Antibody variants against a DUF1893 domain-containing protein

How does an antibody cover an oily surface while accommodating the charges scattered around it? That is the problem posed by this site on a DUF1893 domain-containing protein from Bacteroidia. Its helices and loops display leucine, valine, methionine and aromatic rings alongside glutamate, arginine and asparagine. Nonpolar groups generally benefit from leaving water, whereas polar groups need new partners when they are buried.

The target sequence is: MDELIRLLHEGGYSCVIRKEEIRTFTQRGVADLYDLLNQHPAFLHGAQVADKVVGKAAAALMVLGGVREVYTDIISEPALAVLHKANIRVECVQIVSRIWNRNRTGWCPLETLCYELESPEAMYPVIQNFVERMRSFGS

The starting antibody variable fragment is: VH: EVQLVESGAEVKKPGSSVKVSCKASGYNFSKSIMHWVRQAPGQGLEWMGGIIISYGSPYYAQKFQGRVTITADESTSTAYMELSSLRSEDTAVYYCARRSKDTYFAFGVWGQGTTVTVSS VL: QSALTQPASVSGSLGQSVTISCTGTSSDSEVFFFESWYQQHPGKAPNLMIYEDKPSSGVSNRFSGSKSGNTASLTISGLQAEDEADYYCSSLTVSLQWVFGGGTKLTVL

Predicted complex (target, then binder):
Amino acid sequence: MDELIRLLHEGGYSCVIRKEEIRTFTQRGVADLYDLLNQHPAFLHGAQVADKVVGKAAAALMVLGGVREVYTDIISEPALAVLHKANIRVECVQIVSRIWNRNRTGWCPLETLCYELESPEAMYPVIQNFVERMRSFGS
Amino acid sequence: EVQLVESGAEVKKPGSSVKVSCKASGYNFSKSIMHWVRQAPGQGLEWMGGIIISYGSPYYAQKFQGRVTITADESTSTAYMELSSLRSEDTAVYYCARRSKDTYFAFGVWGQGTTVTVSS
Amino acid sequence: QSALTQPASVSGSLGQSVTISCTGTSSDSEVFFFESWYQQHPGKAPNLMIYEDKPSSGVSNRFSGSKSGNTASLTISGLQAEDEADYYCSSLTVSLQWVFGGGTKLTVL
């Protein structure tokens, strides 16, 4: 884990994931985790994840992916609860009540959309809809 | 059974404020979001805002920012919506609403509505 | 003015099918999510009929939802007299603004 944390901070990545190999990511949000879950689930299963910011939706995808261990600089209280319920080992620097949107004018949309949902399985269709709609907006 | 029971009808003068209550029962009020929607006579539905109960964190429709205040009291399982600087166009039925158990992203449970009449 | 456009009225005869459209007016700053449909009889609170493409609990399978591009549709098959009501579509923006369409009055002939 210490090597992943070092890469995360010194490399300027948003997320670093280790299984048999190390993969790095620079995008914010859950799109990379969503794609890994659907396209490369074996890579996520038993993986170690170092991430700068973990919200409830990201935590749900990590649970569905079978992630073994998570480090994060910032985690929301709802996200921490999701990971703990799944018995995923978590190390974090700061716990916050919510994940902010990019402009810091309010909550991240996914954080609010998932707030009332109790299981990763219930959250998945919401996350899928959000990611796919954001991609359609960007194209 | 999930129920949302709103306060009674109100008649108000322009420039005053109104505070509508919504008492919830049959679910975990603290782990939920409460929304407010209004409907002027002969008009459509208009979302006003919501509140994430356990955090006391309201968020508002842009149209109402600065005039609406949404609060909650966890000890009484009651949400409140206060609209200030009332005008005649604020005459409407005011609903509280939330998701139902089967719907994760739509308003499946509604209060009976509170009629607010603004007249001089 | 609403960012979701519905026809003001539609009509159909008993036993026929009718479709009500709901079209988003996109801007570069808005994305609509989680389309839903509400029925409202006079003097009553709205009743959720469809969330995304699924009927709400206790709602007849005569009600169905679909979406193509920026247009959502509510279809009511086998029209009955009690289907005469106002119908609203709703969606959510990326900034968590819930938006309702202007409403459609359905008349059953």
């Amino acid at each position: 884990m210490d090597e992943l944390i070092r890469l995360l901070h010194e490399g300027g990545y948003s997320c670093v994931i280790r299984k048999e190999e190390i993969r790095t990511f620079t995008q914010r949000g859950v799109a990379d985790l969503y794609d890994l879950l659907n396209q490369h689930p074996a890579f996520l299963h038993g993986a170690q994840v170092a991430d700068k910011v973990v919200g409830k939706a990201a935590a749900a995808l990590m649970v569905l992916g079978g992630v073994r261990e998570v480090y994060t600089d910032i985690i929301s209280e709802p996200a921490l609860a999701v990971l703990h319920k799944a018995n995923i080992r978590v190390e974090c620097v700061q716990i916050v009540s919510r994940i902010w949107n990019r402009n810091r004018t309010g909550w991240c949309p996914l954080e609010t959309l998932c707030y009332e949902l109790e299981s990763p399985e219930a959250m998945y269709p919401v996350i899928q809809n959000f990611v796919e709609r954001m991609r359609s907006f960007g194209s | 059974e999930v129920q949302l029971v709103e306060s009674g009808a109100e008649v108000k003068k322009p420039g005053s404020s109104v505070k509508v209550s919504c008492k919830a029962s049959g679910y975990n009020f603290s782990k939920s979001i409460m929304h407010w929607v209004r409907q002027a006579p002969g008009q459509g539905l208009e979302w006003m805002g919501g509140i994430i109960i356990s955090y006391g964190s309201p968020y508002y429709a842009q149209k109402f920012q600065g005039r609406v205040t949404i609060t909650a009291d966890e000890s009484t399982s009651t949400a409140y919506m206060e609209l200030s600087s009332l005008r005649s166009e604020d005459t409407a039925v005011y609903y509280c609403a939330r998701r139902s158990k089967d719907t994760y992203f739509a308003f499946g449970v509604w209060g009976q509505g509170t009629t607010v009449t603004v007249s001089s | 003015q609403s960012a979701l456009t519905q026809p003001a009225s539609v009509s159909g005869s008993l036993g026929q099918s009718v479709t009500i459209s709901c079209t988003g007016t996109s801007s570069d700053s808005e994305v609509f999510f989680f389309e839903s449909w509400y029925q409202q009889h006079p003097g009553k609170a709205p009743n959720l009929m469809i969330y995304e493409d699924k009927p709400s609990s206790g709602v007849s399978n005569r009600f169905s939802g679909s979406k193509s591009g920026n247009t959502a549709s509510l279809t009511i098959s086998g029209l009955q007299a009690e289907d005469e009501a106002d119908y609203y579509c709703s969606s959510l923006t990326v900034s968590l603004q819930w938006v309702f369409g202007g409403g459609t009055k359905l008349t059953v002939l």

Every structure and every effect on binding described here comes from computer prediction, with nothing measured. The prefixes H: and L: mark the antibody's heavy and light chains, and residues without a prefix belong to the target. Numbering runs sequentially along each chain. Each candidate is made from, and compared with, the best design so far, which we call the template.

1. We begin with H:I33P, in CDR-H1, and the modelled interface deteriorates sharply. In the template, H:Ile33 rests against Tyr115 and Glu116, and its backbone forms a hydrogen bond to Glu116. The candidate cannot be placed reliably on the target, so we have to reason from those old contacts. Proline lacks an amide hydrogen and restricts the backbone, which could disrupt both the bond and the packing. We keep isoleucine.

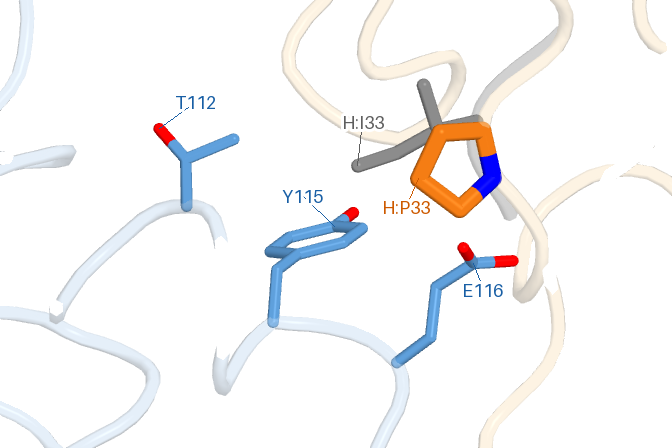
H:I33P is overlaid on the template's pose, with the old side chain in gray, the new one in orange, and target residues Thr112, Tyr115 and Glu116 in blue. Here and below, any dashes link polar atoms that lie close in one sampled model; only those that persist from model to model count as bonds in the text.

2. The pair H:Y55V/H:R99T is predicted to bind much more weakly. H:Tyr55, in CDR-H2, normally lies against Ser97, Trp107 and Tyr115. H:Arg99, in CDR-H3, runs alongside Glu116, forming a salt bridge to its side chain and a hydrogen bond to its backbone. No dependable binding arrangement emerges for the candidate. Losing the aromatic surface or the positive charge could each be costly, and we cannot separate the two here. Neither change is kept.

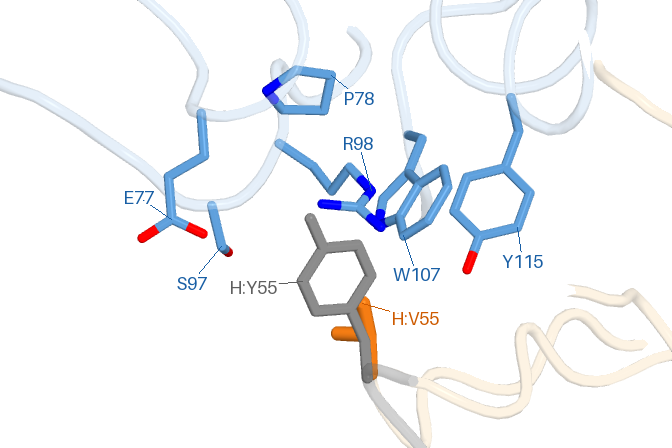
H:Y55V is shown with target residues Glu77, Pro78, Ser97, Arg98, Trp107 and Tyr115.

3. With L:E30D, in CDR-L1, predicted affinity is lower. The change preserves the negative charge and shortens the side chain by one methylene. L:Glu30 only grazes Phe137, and the candidate's position on the target is uncertain, so the contacts do not explain the loss. Glutamate stays.

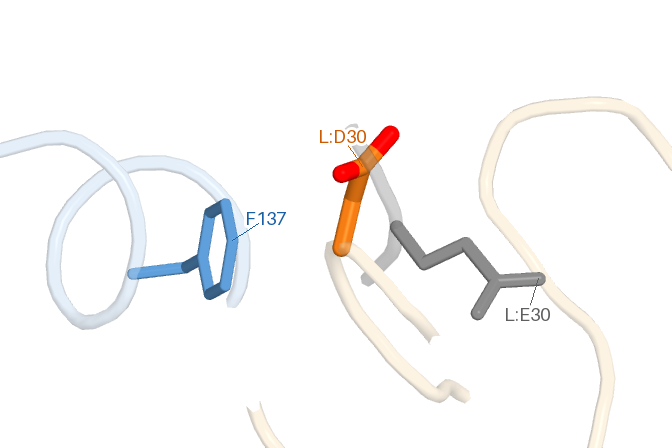
L:E30D appears with target residue Phe137.

4. Next comes H:I52T, in CDR-H2, which is predicted to bind more weakly. Threonine touches Trp107 and Tyr115, just as isoleucine does, while elsewhere the salt bridge from H:Arg98 to Glu116 disappears. Both side chains branch at the beta carbon, but threonine is smaller and carries a hydroxyl, probably making it a poorer partner for these aromatic rings. The template is unchanged.

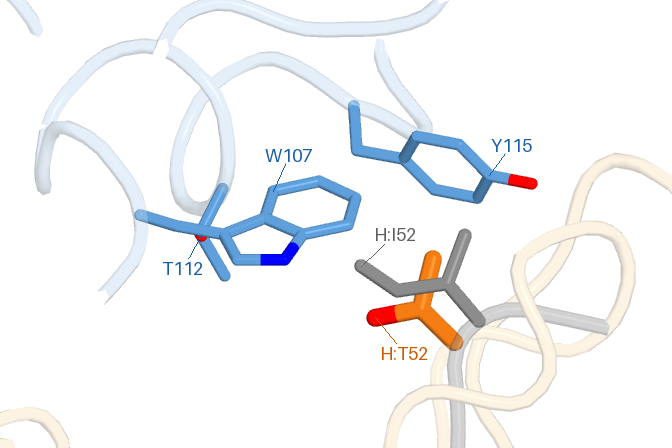
H:I52T is drawn beside target residues Trp107, Thr112 and Tyr115.

5. For H:R99N/L:V94S, predicted affinity is far lower. The template uses H:Arg99 to pair with Glu116, and L:Val94, in CDR-L3, to contact Met134. Asparagine is short and uncharged, and serine offers a hydroxyl where there was hydrocarbon. Either could do harm, but the candidate yields no trustworthy complex and the combined result cannot apportion blame. We set both aside.

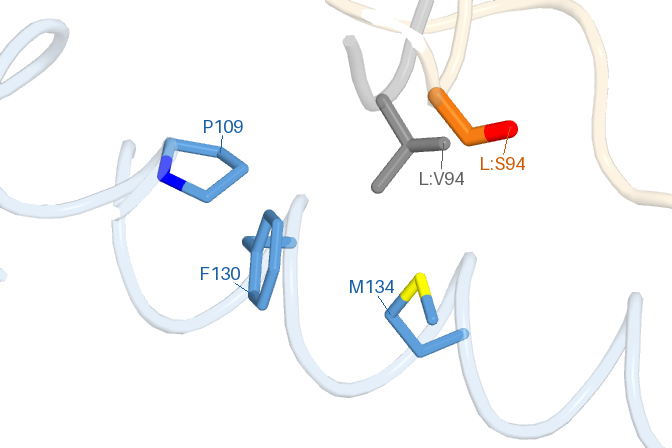
L:V94S is overlaid on the template's pose, with target residues Pro109, Phe130 and Met134.

6. When we make L:F32D, in CDR-L1, the modelled interface deteriorates severely. L:Phe32 engages Arg133 through a backbone hydrogen bond, which aspartate could in principle also make, so that contact alone is no explanation. The new contacts cannot be assigned with confidence. Perhaps the ring supports the loop shape that presents this backbone to the target. Phenylalanine remains.

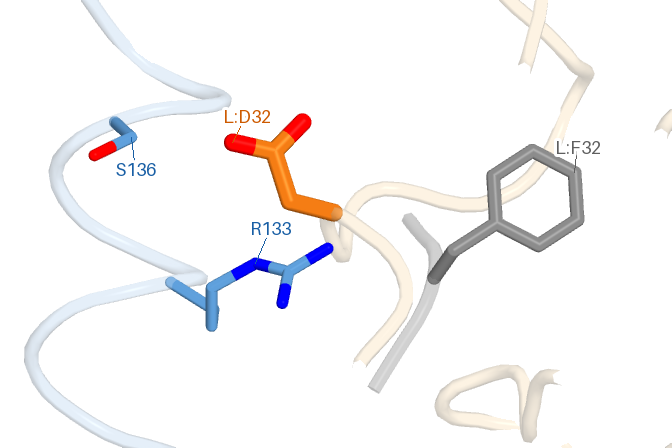
L:F32D is superimposed on the template's pose, alongside target residues Arg133 and Ser136.

7. One residue along, L:F33E is predicted to bind far more weakly. L:Phe33 sits against Phe130, Arg133 and Met134, whereas the glutamate candidate has no well-defined placement. A nearby arginine might seem inviting to an acid, but much of this patch is nonpolar, and stripping water from a carboxylate here probably costs more than it returns. The change is dropped.

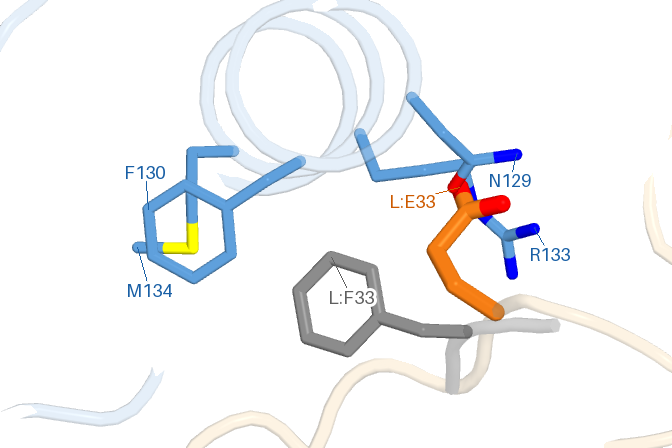
L:F33E is laid onto the template's pose, with target residues Asn129, Phe130, Arg133 and Met134.

8. With H:Y104I/L:F33L, the modelled interface improves. In CDR-H3, H:Tyr104 contacts Leu117, while the isoleucine replacing it also reaches Leu113 and Val126. L:Leu33 keeps the packing with Phe130 and Arg133, gives up Met134, and bonds to Arg133 through its own backbone. Elsewhere, the H:Ser30 backbone gains a hydrogen bond to Tyr115, H:Ile52 meets Thr112, and L:Leu96 meets Leu113. In exchange, H:Arg99 loses its salt bridge to Glu116, L:Phe34 leaves Leu113, and L:Glu52 loses its hydrogen bond to Asn129. Smaller aliphatic groups may settle against the helices better than rings do, although neither change can be credited alone. Both enter the template.

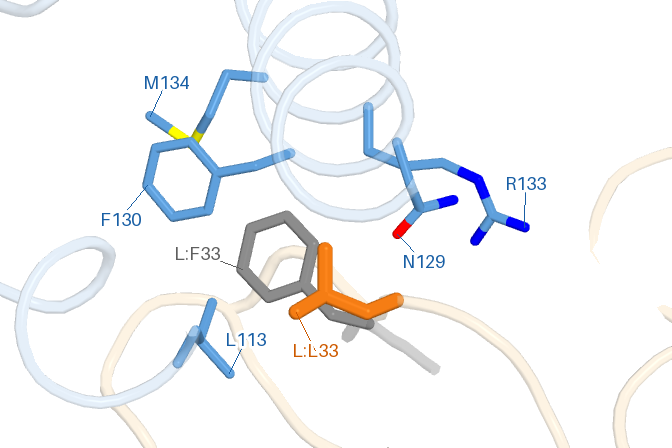
L:F33L is shown among target residues Leu113, Asn129, Phe130, Arg133 and Met134.

9. The neighbouring CDR-L1 change, L:F34Q, is predicted to bind much more tightly. In the current template, the ring of L:Phe34 lies against polar Asn129. With glutamine, the position instead forms a backbone hydrogen bond to Asn129, and L:Ser26 comes into contact with Phe137. Because the new bond uses the antibody's main chain, the benefit may be indirect: a flexible, polar side chain could let the loop settle where a bulky ring does not. We carry glutamine forward.

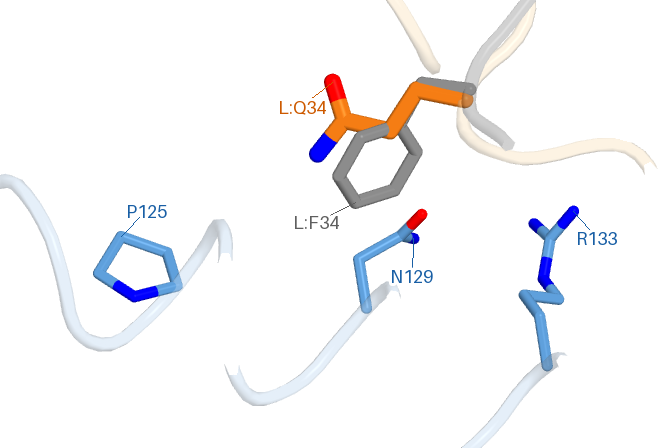
L:F34Q appears with target residues Pro125, Asn129 and Arg133.

10. Combining H:R99Y/L:V94L makes predicted affinity much lower. At this stage H:Arg99 leans on Glu116 without a salt bridge, and L:Val94 touches Phe130 and Met134. The candidate's binding geometry is unresolved. Tyrosine removes a charge and leucine adds bulk, but this comparison alone cannot say which matters. The template stands.

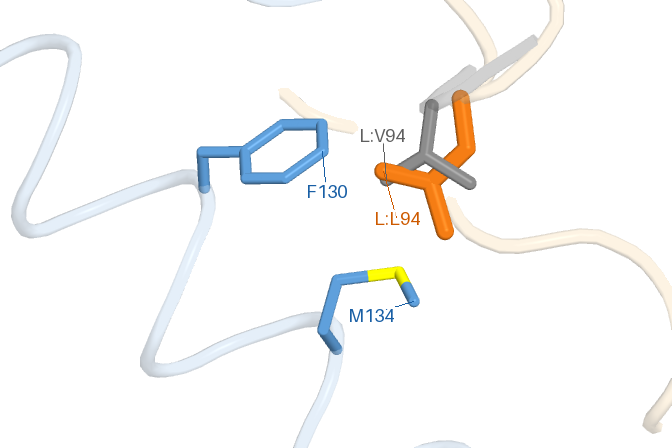
L:V94L is drawn with target residues Phe130 and Met134.

11. In CDR-H2 we try H:S54G, and predicted affinity is higher. The hydrogen bond from serine to Tyr115 is replaced by one from the glycine backbone. H:Lys31 gains a salt bridge to Glu118, while H:Tyr55 loses a hydrogen bond to the backbone of Ser97. Glycine's small size and conformational freedom plausibly help the main chain approach Tyr115. This candidate becomes the template.

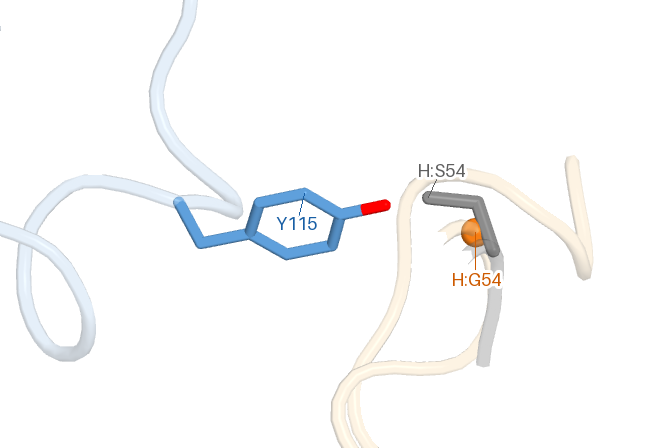
H:S54G is shown beside target residue Tyr115.

12. On its own, L:V94L leaves predicted affinity about the same. Leucine retains the contacts with Phe130 and Met134 and extends to Arg133, and H:Arg99 gains a hydrogen bond to the Glu116 backbone. However, Arg133 loses its hydrogen bond with the L:Leu33 backbone and its salt bridge with L:Glu35. The gains and losses appear to cancel, and we keep valine.

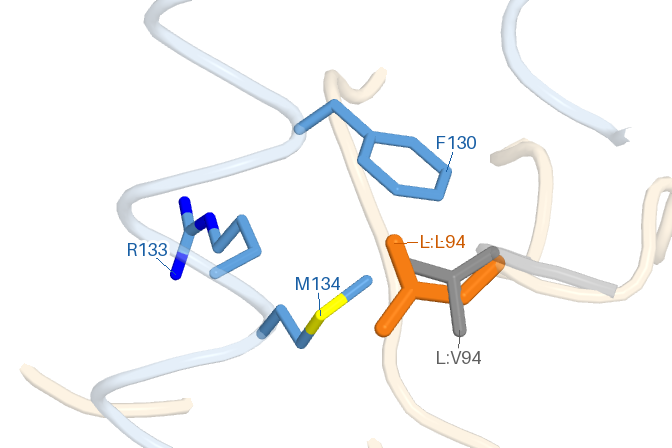
L:V94L appears with target residues Phe130, Arg133 and Met134.

13. Under H:R99Q/L:V94L, the modelled interface deteriorates greatly. No reliable complex shows what becomes of the H:Arg99 contact with Glu116, or of the L:Val94 contacts with Phe130 and Met134. Since leucine alone is roughly neutral on this same template, suspicion falls on glutamine, which lacks arginine's reach and charge, though the changes could also interact. Neither is retained.

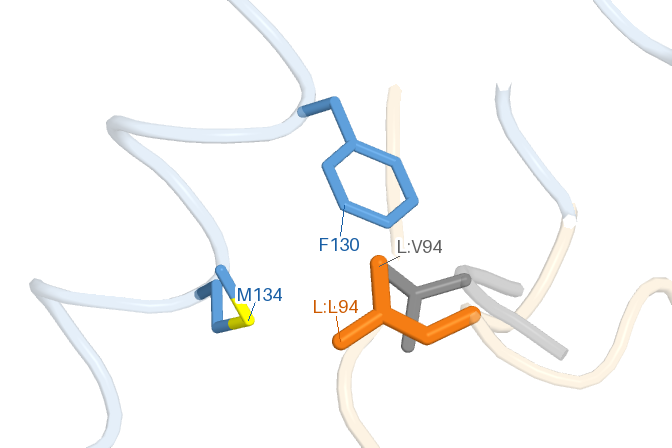
L:V94L is pictured alongside target residues Phe130 and Met134.

14. Taken alone, H:R99Y is predicted to bind much more weakly. Where arginine packs against Glu116, tyrosine scarcely reaches it. H:Ile104 also loses Leu113, and L:Leu33 loses its packing with Asn129 and its backbone bond to Arg133. New contacts fail to compensate: a salt bridge from H:Arg98 to Glu116, packing of H:Phe105 against Leu113, and a bond from the L:Leu33 backbone to Asn129. This change alone could therefore account for candidate 10. A long, flexible cation seems to suit this acidic neighbourhood even without a modelled salt bridge, and arginine stays.

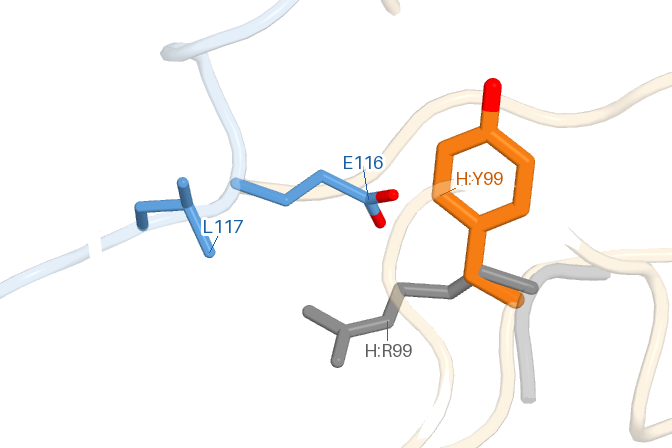
H:R99Y is shown with target residues Glu116 and Leu117.

15. With H:S30I, in CDR-H1, predicted affinity is essentially unchanged. Serine and isoleucine both hydrogen-bond to Tyr115 through their backbone, so the added hydrocarbon apparently has little to do at the interface. We keep serine.

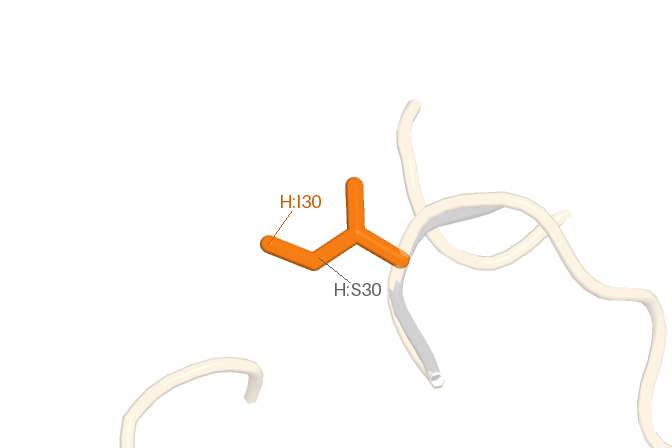
H:S30I is shown with no target residue near enough to be drawn.

16. At the same position, H:S30K is predicted to bind about as tightly as the template. The backbone bond to Tyr115 persists, and H:Tyr55 recovers its hydrogen bond to the Ser97 backbone without a clear benefit. Polar, nonpolar and charged side chains thus fare alike here, consistent with a contact that depends on the main chain. Serine remains.

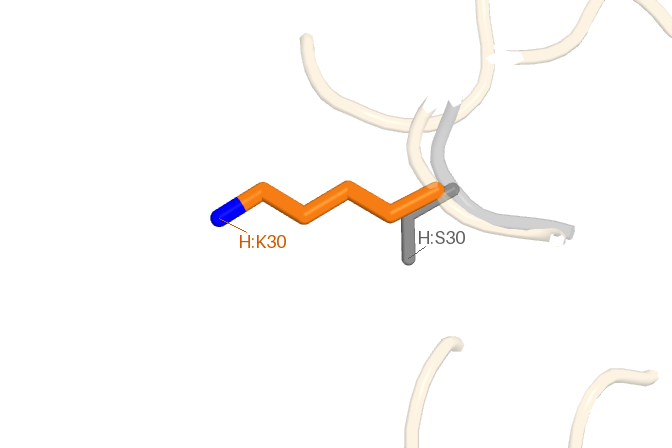
H:S30K is shown with no target residue close enough to appear.

The best design overall is candidate 11, which carries H:S54G/H:Y104I/L:F33L/L:F34Q and is predicted to bind much more tightly than the start, with a confidently modelled interface.

Its sequence is: VH: EVQLVESGAEVKKPGSSVKVSCKASGYNFSKSIMHWVRQAPGQGLEWMGGIIIGYGSPYYAQKFQGRVTITADESTSTAYMELSSLRSEDTAVYYCARRSKDTIFAFGVWGQGTTVTVSS VL: QSALTQPASVSGSLGQSVTISCTGTSSDSEVFLQESWYQQHPGKAPNLMIYEDKPSSGVSNRFSGSKSGNTASLTISGLQAEDEADYYCSSLTVSLQWVFGGGTKLTVL

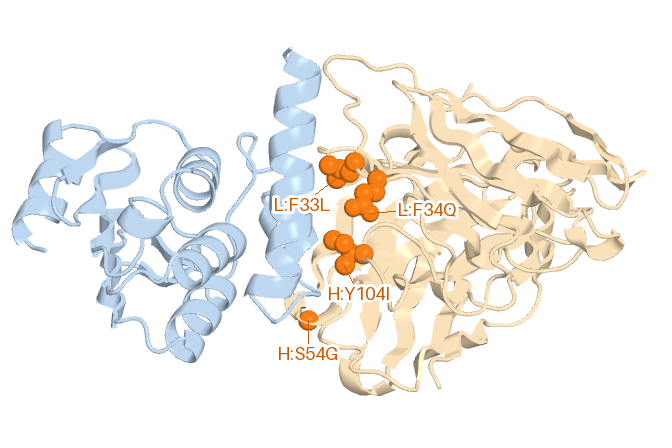
The whole final complex is shown with the target in pale blue, the antibody in pale orange, and the side chains that differ from the start as orange spheres.

So what does this target want from a binder? Around Trp107, Tyr115 and Glu116, the predictions favor hydrophobic packing from H:Ile33 and H:Ile52, accompanied by the ring of H:Tyr55, with compact H:Gly54 offering its backbone to Tyr115. They strongly favor H:Arg99 beside Glu116, since every candidate that replaces it fares much worse, although only tyrosine is tested alone. Nearby, H:Lys31 pairs with Glu118.

Along the helices, the predictions favor medium-sized aliphatic side chains: H:Ile104 against Leu113, Leu117 and Val126, and L:Leu33 against Phe130 and Arg133, a preference seen only for the pair. L:Val94 covers Phe130 and Met134, where leucine does about as well, and L:Leu96 covers Pro109, Thr112 and Leu113. Near Asn129, polar L:Gln34 is much preferred to phenylalanine. Arg133 is held by L:Glu35 and the backbones of L:Phe32 and L:Leu33.

The predictions disfavor proline in place of H:Ile33, threonine in place of H:Ile52, acids in place of L:Phe32 or L:Leu33, and shortening of L:Glu30. Residues that bond through their backbone need individual judgment: H:Ser30 tolerates very different side chains, while L:Phe32 is best kept as it is.